A STAS domain-containing protein from Actinomycetota poses a problem of mixed chemistry. Its site, built from helices and loops, sets hydrocarbon and aromatic side chains among polar groups and charges of both signs, so a partner must cover the oily surface while accommodating its polar neighbours.

Target sequence: MQEKQLNDLSIRRMMVNNVDMIVAGGECDICSVQLLKDEIAETINEGNKKLIVDVKKLNYLDNSGLAAILWARHKIEENDGRLVVVGLNGKFRRKLSSFGNLLSIVSSVREALGILSKSGLSYKQTSNF

The starting design is a helical minibinder of 92 residues: MSKLEKLKDLMVGVIKEKIKYIKKEKGIKEISNEELIDIIVDVGSETIKGMKIELNDKELKEVVKEVIKRVDIKLSEKDIDKIVEKLKKKLQ

This is the structural model for those sequences.
């Protein structure tokens, strides 16, 4: 798996149990957020319908990063997919939880995989913790 | 906080950071009104879509006006109308 970096943001893409996962580390802000958006767009353009975005290693996440995650949810749902964020018990719990009615947010990759393995069709329900 | 209030907070935050970044990268004190219009349209369309929020014409114009006020930039009523029309096109 190749790591990409823009300013203080690092992104790794990997596959876990046939689910694409993006692991973000460092600082996601207006200077770096395009890397996150580009990597998410690439997974969606490849036809992937299940995506985990793990933000537990981020030291900083501002409104631009949050907007990018919300945008990602919108884009993958347009393609009948589902996005789960791993970061509930992380540094940004309160910021992420304020959008819990739009985002599926869990504490671990294992929980994210559990949600994604149970969903045969994503249209009818978004899981909230 | 309402979905509409969360939208406005998100727009204001992103727009303020983008203006700050552009001023620093270009070494300028003032951003042109045309570039401000583009910033607001781009951020607005992305955030409105990202939050799955539906706004009628009156609500959209009210959001744009409030965001402009909270970002503390001055745009004419004609510029505001231009932003609203560009947003309507992108959201269709």
């Amino acid at each position: 798996m190749q790591e990409k970096q823009l300013n203080d943001l690092s992104i790794r893409r990997m596959m876990v149990n046939n689910v694409d996962m993006i692991v973000a580390g460092g600082e996601c802000d207006i200077c770096s957020v395009q890397l996150l958006k580009d990597e998410i767009a690439e997974t969606i353009n490849e036809g992937n319908k299940k995506l985990i975005v793990d933000v537990k290693k981020l030291n900083y996440l501002d409104n631009s990063g949050l907007a990018a995650i919300l945008w990602a949810r919108h884009k993958i749902e347009e393609n009948d997919g589902r996005l789960v964020v791993v970061g509930l018990n992380g540094k940004f719990r309160r910021k992420l939880s304020s959008f819990g009615n739009l985002l599926s947010i869990v504490s671990s990759v294992r929980e994210a995989l559990g949600i994604l393995s149970k969903s045969g069709l994503s249209y009818k329900q978004t899981s909230n913790f | 906080m309402s979905k509409l209030e969360k939208l406005k907070d998100l727009m204001v935050g992103v727009i303020k950071e983008k203006i700050k970044y552009i001023k620093k990268e270009k070494g300028i004190k003032e951003i042109s009104n045309e570039e401000l219009i583009d910033i607001i349209v781009d951020v607005g369309s992305e955030t409105i879509k990202g939050m799955k929020i539906e706004l009628n014409d009156k609500e959209l114009k009210e959001v744009v006006k409030e965001v402009i006020k909270r970002v503390d930039i001055k745009l004419s009523e004609k510029d505001i109308d231009k932003i609203v029309e560009k947003l309507k096109k992108k959201l269709q």

No binding has been measured here, and every structure and outcome comes from computational prediction. Each candidate is made from the best design so far, the incumbent, and compared with it.

The first candidate is E17V+T47F. The binder's E17, in helix 1, rests on the target's I30 near the like-charged D62, while its T47, in helix 2, grazes the target's A67. Think of the pair as a large downgrade to predicted binding. No reliable pose emerges, and the lost carboxylate cannot be separated from the added ring as a cause.

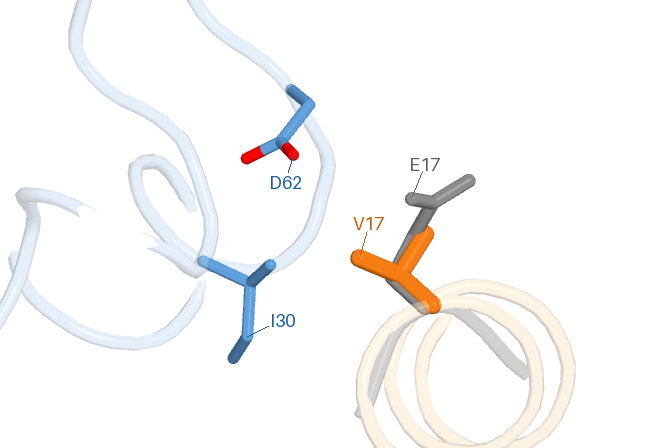
E17V, overlaid on the earlier pose, with the old side chain gray, the new one orange and the target's I30 and D62 blue. These views use one predicted model apiece and draw its polar contacts as dashes; the text follows the consensus of the predictions, so the two can differ.

In L10M+G50Y, the binder's L10 in helix 1 lies against the target's N63 and A67, and its G50 in helix 2 makes a backbone hydrogen bond to the target's R73. The result is a looser predicted binder than the incumbent. Its placement is uncertain; tyrosine may crowd the backbone contact, though methionine could also contribute.

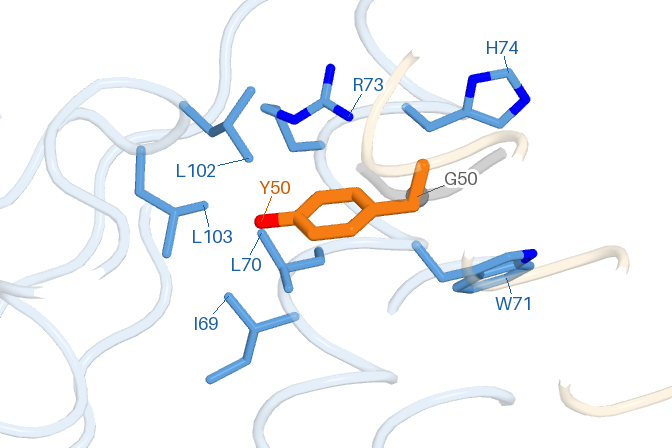
G50Y, overlaid on the earlier pose, near the target's L70, W71, R73 and H74.

G50Q alters only that glycine, hydrogen-bonded to the target's R73. With this mutation, predicted binding gets worse. The complex is poorly defined, suggesting that even a flexible, polar side chain hinders the backbone's approach.

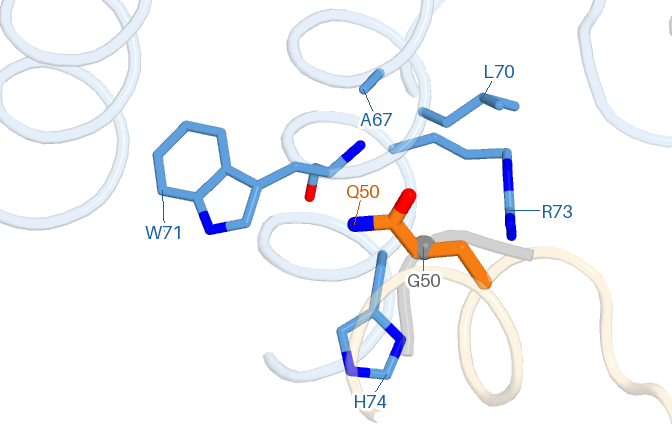
G50Q with the target's L70, W71, R73 and H74.

Next door in helix 2, the binder's M51 nestles against the target's F99 and L102. M51W leaves the design a weaker binder in the prediction. No dependable arrangement is found, perhaps because a rigid indole cannot follow a surface to which methionine can bend.

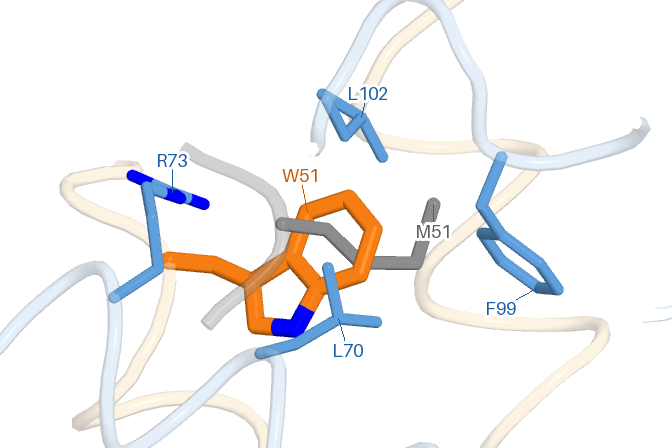
M51W with the target's L70, R73, F99 and L102.

K6Y+E46D changes both helices. The binder's K6 leans on the target's F99 and hydrogen-bonds to the backbone of S98, while its E46 forms a salt bridge with the target's K37. Predicted binding strength seems lower than the incumbent's. The pose is unresolved; tyrosine lacks lysine's amine and aspartate has less reach than glutamate, so either could be responsible.

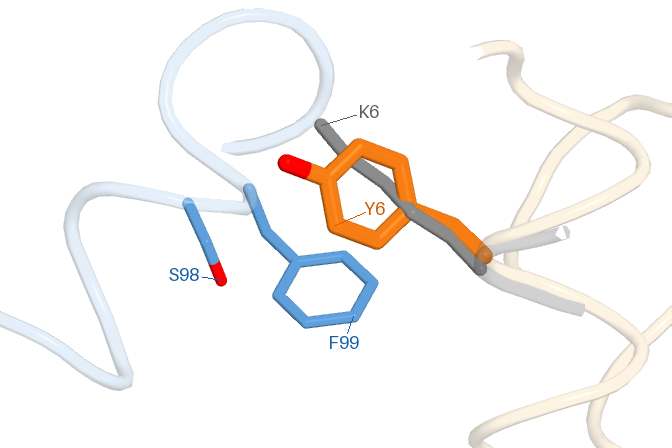
K6Y beside the target's S98 and F99.

I22V+K52G pairs a helix 1 position that has no consistent target contact with a loop position. The binder's K52 forms a salt bridge to the target's E77 but also presses against the positive R73. Think of this pair as an upgrade to predicted binding, and the new incumbent. The binder's V22 still makes no lasting contact, and its G52 only brushes the arginine. Relief of repulsion may outweigh the lost salt bridge, although neither mutation is tested alone.

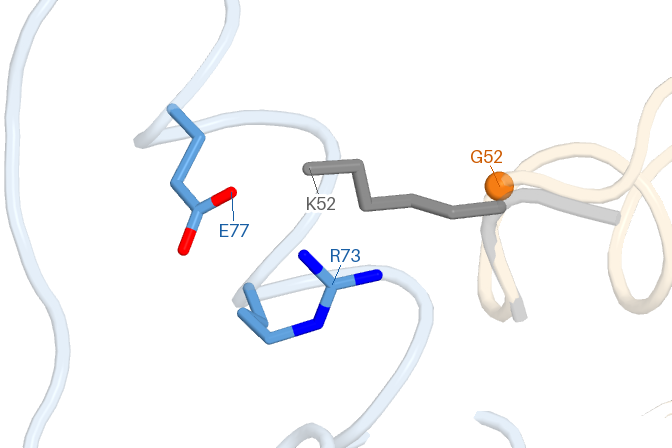
K52G with the target's R73 and E77.

E17R reverses the charge of the binder's glutamate, which in this incumbent sits near the target's acidic D62. The resulting design is expected to bind more loosely. It has no trustworthy pose, so the prospect of opposite charges attracting is evidently a poor guide here.

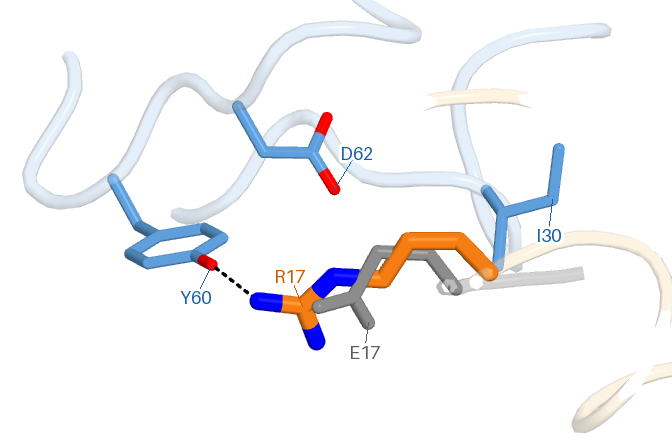
E17R near the target's I30, Y60 and D62.

Further along helix 1, the binder's Y21 covers the target's loop residues I30 and C31. When it comes to Y21R, modelled binding gets worse. Arginine keeps both contacts and adds a hydrogen bond to the backbone of the target's I30, but a flat ring probably suits this nonpolar patch better than a flexible, charged chain.

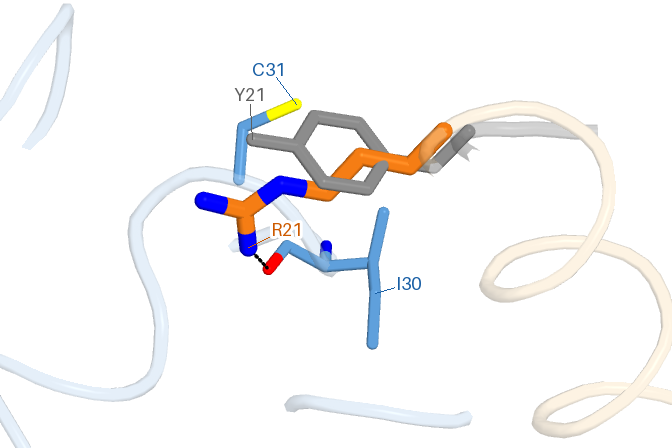
Y21R against the target's I30 and C31.

The binder's L10 now touches the target's L66 as well as N63 and A67. L10F leaves the design a much weaker predicted binder. No convincing complex forms, and since both residues are hydrophobic, the ring's size and shape are the likely trouble.

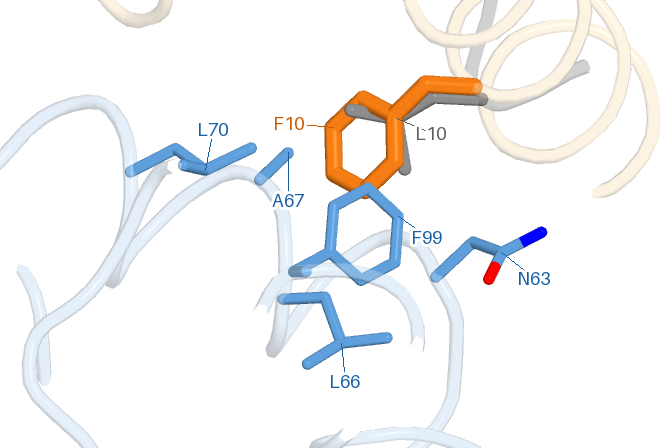
L10F among the target's N63, L66, A67, L70 and F99.

G50E puts an acid where the binder's backbone bonds to the target's basic R73. Computed binding strength seems lower than the incumbent's. The binder adopts a different pose, with the glutamate bridging to the target's K95, touching and hydrogen-bonding to N63, and lying against the like-charged D62. The relocation suggests that the original arrangement has no room for it.

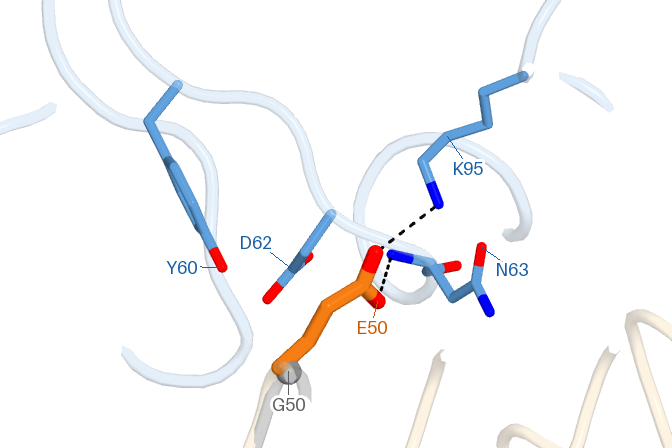
G50E by the target's Y60, D62, N63 and K95, with the old binder overlaid on the new pose.

K3L+E17I replaces two charged binder residues with hydrocarbon: K3 in helix 1, which contacts the target's L102, and E17, near the target's D62. Think of the combination as a downgrade to predicted binding. Leucine keeps the L102 contact, and isoleucine meets the target's I30 and D62. A nonpolar group against a carboxylate may be costly, but the two effects are not separated.

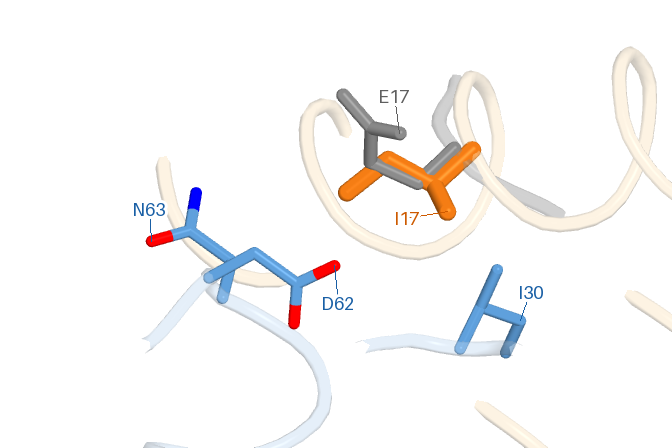
E17I with the target's I30, D62 and N63.

L10I moves the branch point of the binder side chain that spans the target's N63, L66 and A67. The outcome is a looser predicted binder than the incumbent. Isoleucine trades those three partners for the target's F99, suggesting that leucine's particular shape matters even at equal size.

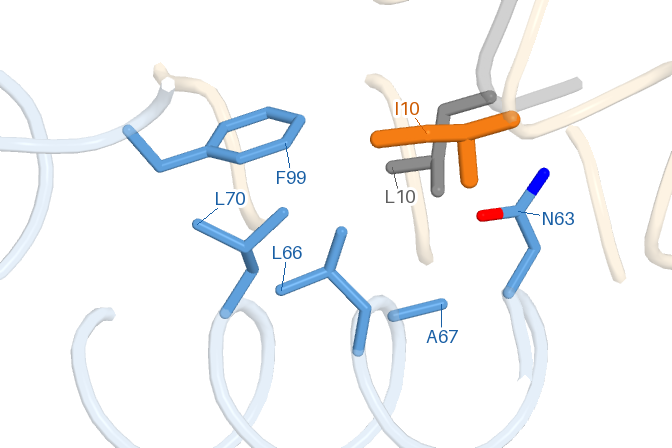
L10I among the target's N63, L66, A67, L70 and F99.

The binder's loop residue G52 only skims the target's R73. With G52V, predicted binding gets much worse. The pose becomes unreliable. Lysine was accommodated here, so valine's branching next to the backbone may be the difficulty, restricting a loop that glycine leaves free.

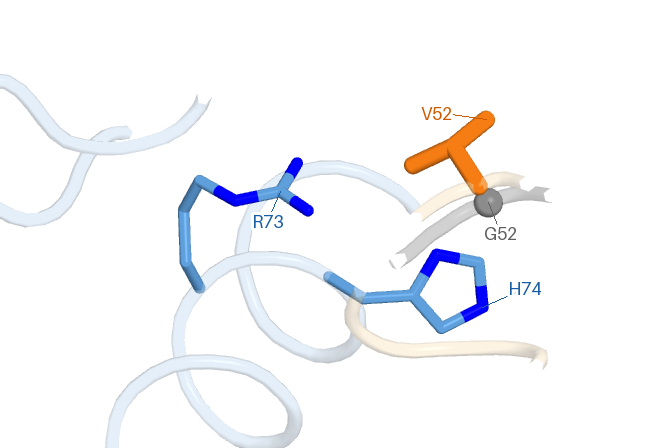
G52V near the target's R73 and H74.

K3I changes the binder lysine lying against the target's L102, this time as a single mutation. It leaves the design a far stronger predicted binder and is carried forward. Isoleucine itself hardly reaches that leucine, yet the binder's distant E17 gains contact with the target's D62 and hydrogen bonds to the side chain and backbone of N63. Helix 1 may settle differently, since the local contacts do not explain the gain.

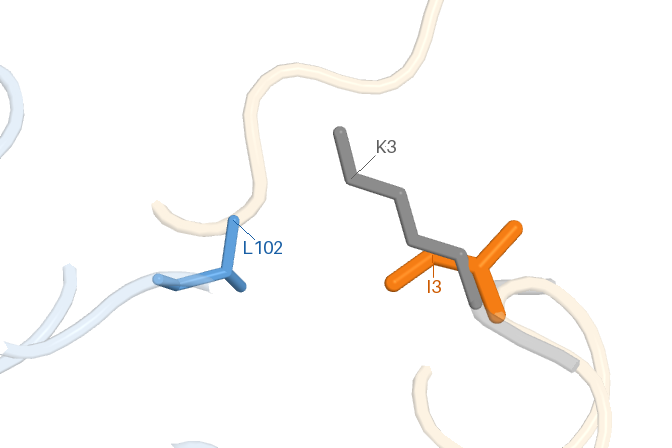
K3I beside the target's L102.

The binder's E17 now touches the target's D62 and N63 and hydrogen-bonds to N63 and the backbone of S64. For E17K, predicted binding strength seems lower than the incumbent's. Lysine forms a salt bridge with the target's D62, bonds to Y60 and touches I30, but gives up glutamate's hydrogen bonds. Backbone amides at the start of a helix welcome an acceptor, which may explain why no replacement tried here has helped.

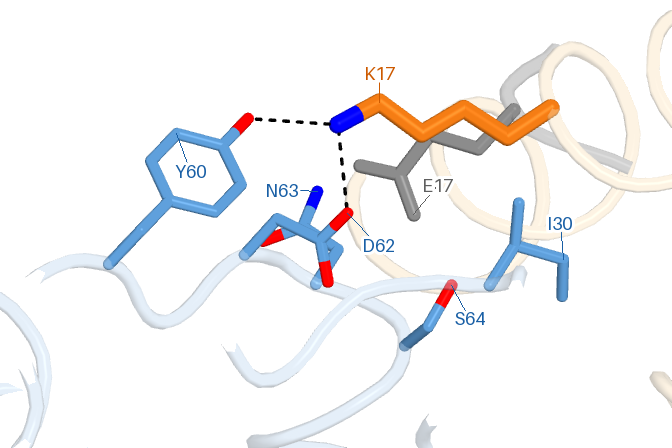
E17K with the target's I30, Y60, D62, N63 and S64.

G50L offers a hydrophobic side chain at the binder's backbone contact with the target's R73. Think of it as a large downgrade to predicted binding. No credible pose remains. Aromatic, polar, acidic and aliphatic replacements have all accompanied losses, which points to a shortage of space.

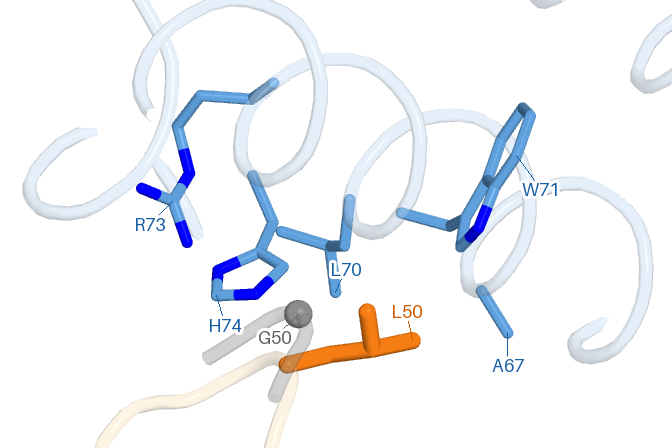
G50L among the target's A67, L70, W71, R73 and H74.

K18R keeps the positive charge of a binder residue in helix 1 that rests on the target's I30. The resulting design is a tighter predicted binder and becomes the incumbent. Arginine retains that contact, while the binder's E17 gains a further hydrogen bond to the target's S64. The broader guanidinium group may help seat this stretch of helix.

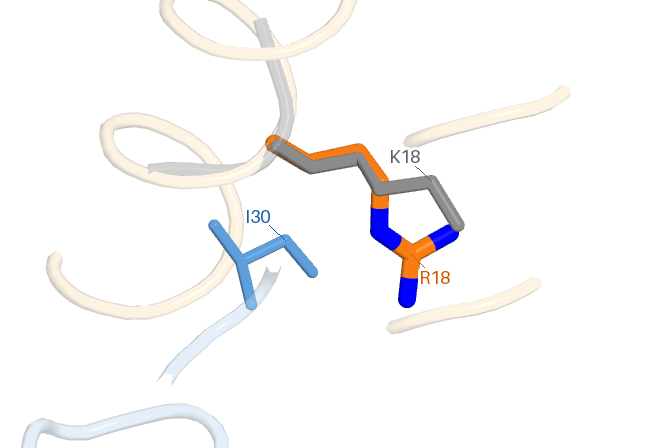
K18R against the target's I30.

The binder's G13, also in helix 1, lightly touches the target's N63. When it comes to G13S, predicted binding gets worse. Serine contacts and hydrogen-bonds to the asparagine, but the binder's L10, V14 and E17 lose packing on the target's L66, S64 and D62, respectively. The binder's E17 now meets the target's I30, and its R18 approaches the like-charged K37. One new bond apparently shifts the whole helix.

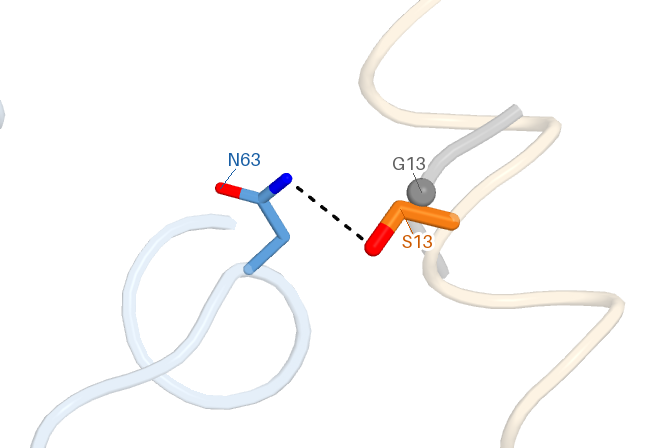
G13S beside the target's N63.

The best design overall carries K3I+K18R+I22V+K52G. It has a confidently modelled interface and is predicted to bind far better than the starting design.

Final sequence: MSILEKLKDLMVGVIKERIKYVKKEKGIKEISNEELIDIIVDVGSETIKGMGIELNDKELKEVVKEVIKRVDIKLSEKDIDKIVEKLKKKLQ

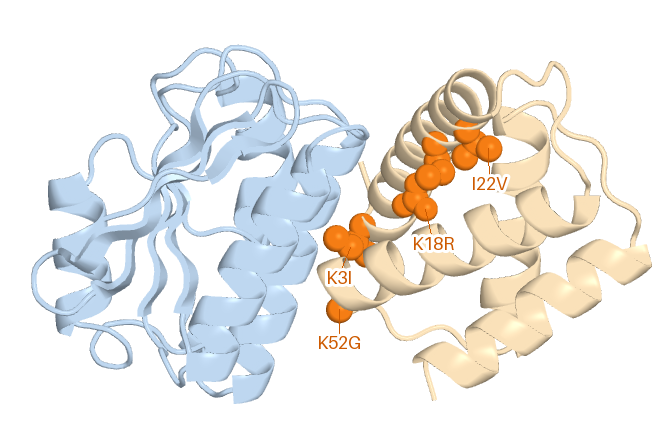
The final complex, with the target pale blue, the binder pale orange and the side chains that differ from the start as orange spheres.

Against this target, the predictions favor two closely seated helices. In the binder's helix 1, they favor leucine at position 10 against the target's N63, L66 and A67, and glutamate at 17 bonding to N63 and S64 despite the nearby D62. Arginine at 18 and an aromatic ring at 21 cover the target's I30, and isoleucine is preferred to lysine at 3. The binder's K6 and V14 also contribute contacts, though neither is varied alone.

In helix 2, the predictions favor glycine at 50, whose backbone meets the target's R73, and flexible methionine at 51 against F99 and L102. The binder's E46 pairs with the target's K37 and touches W71, its K49 meets the target's H74, and glycine suits the loop at 52. The changes to avoid are added bulk at binder positions 10, 13, 50 and 51, branching next to the backbone at 10 and 52, and positive charge at 17 or 21. A new hydrogen bond or salt bridge is not favored when it comes at the cost of the existing fit.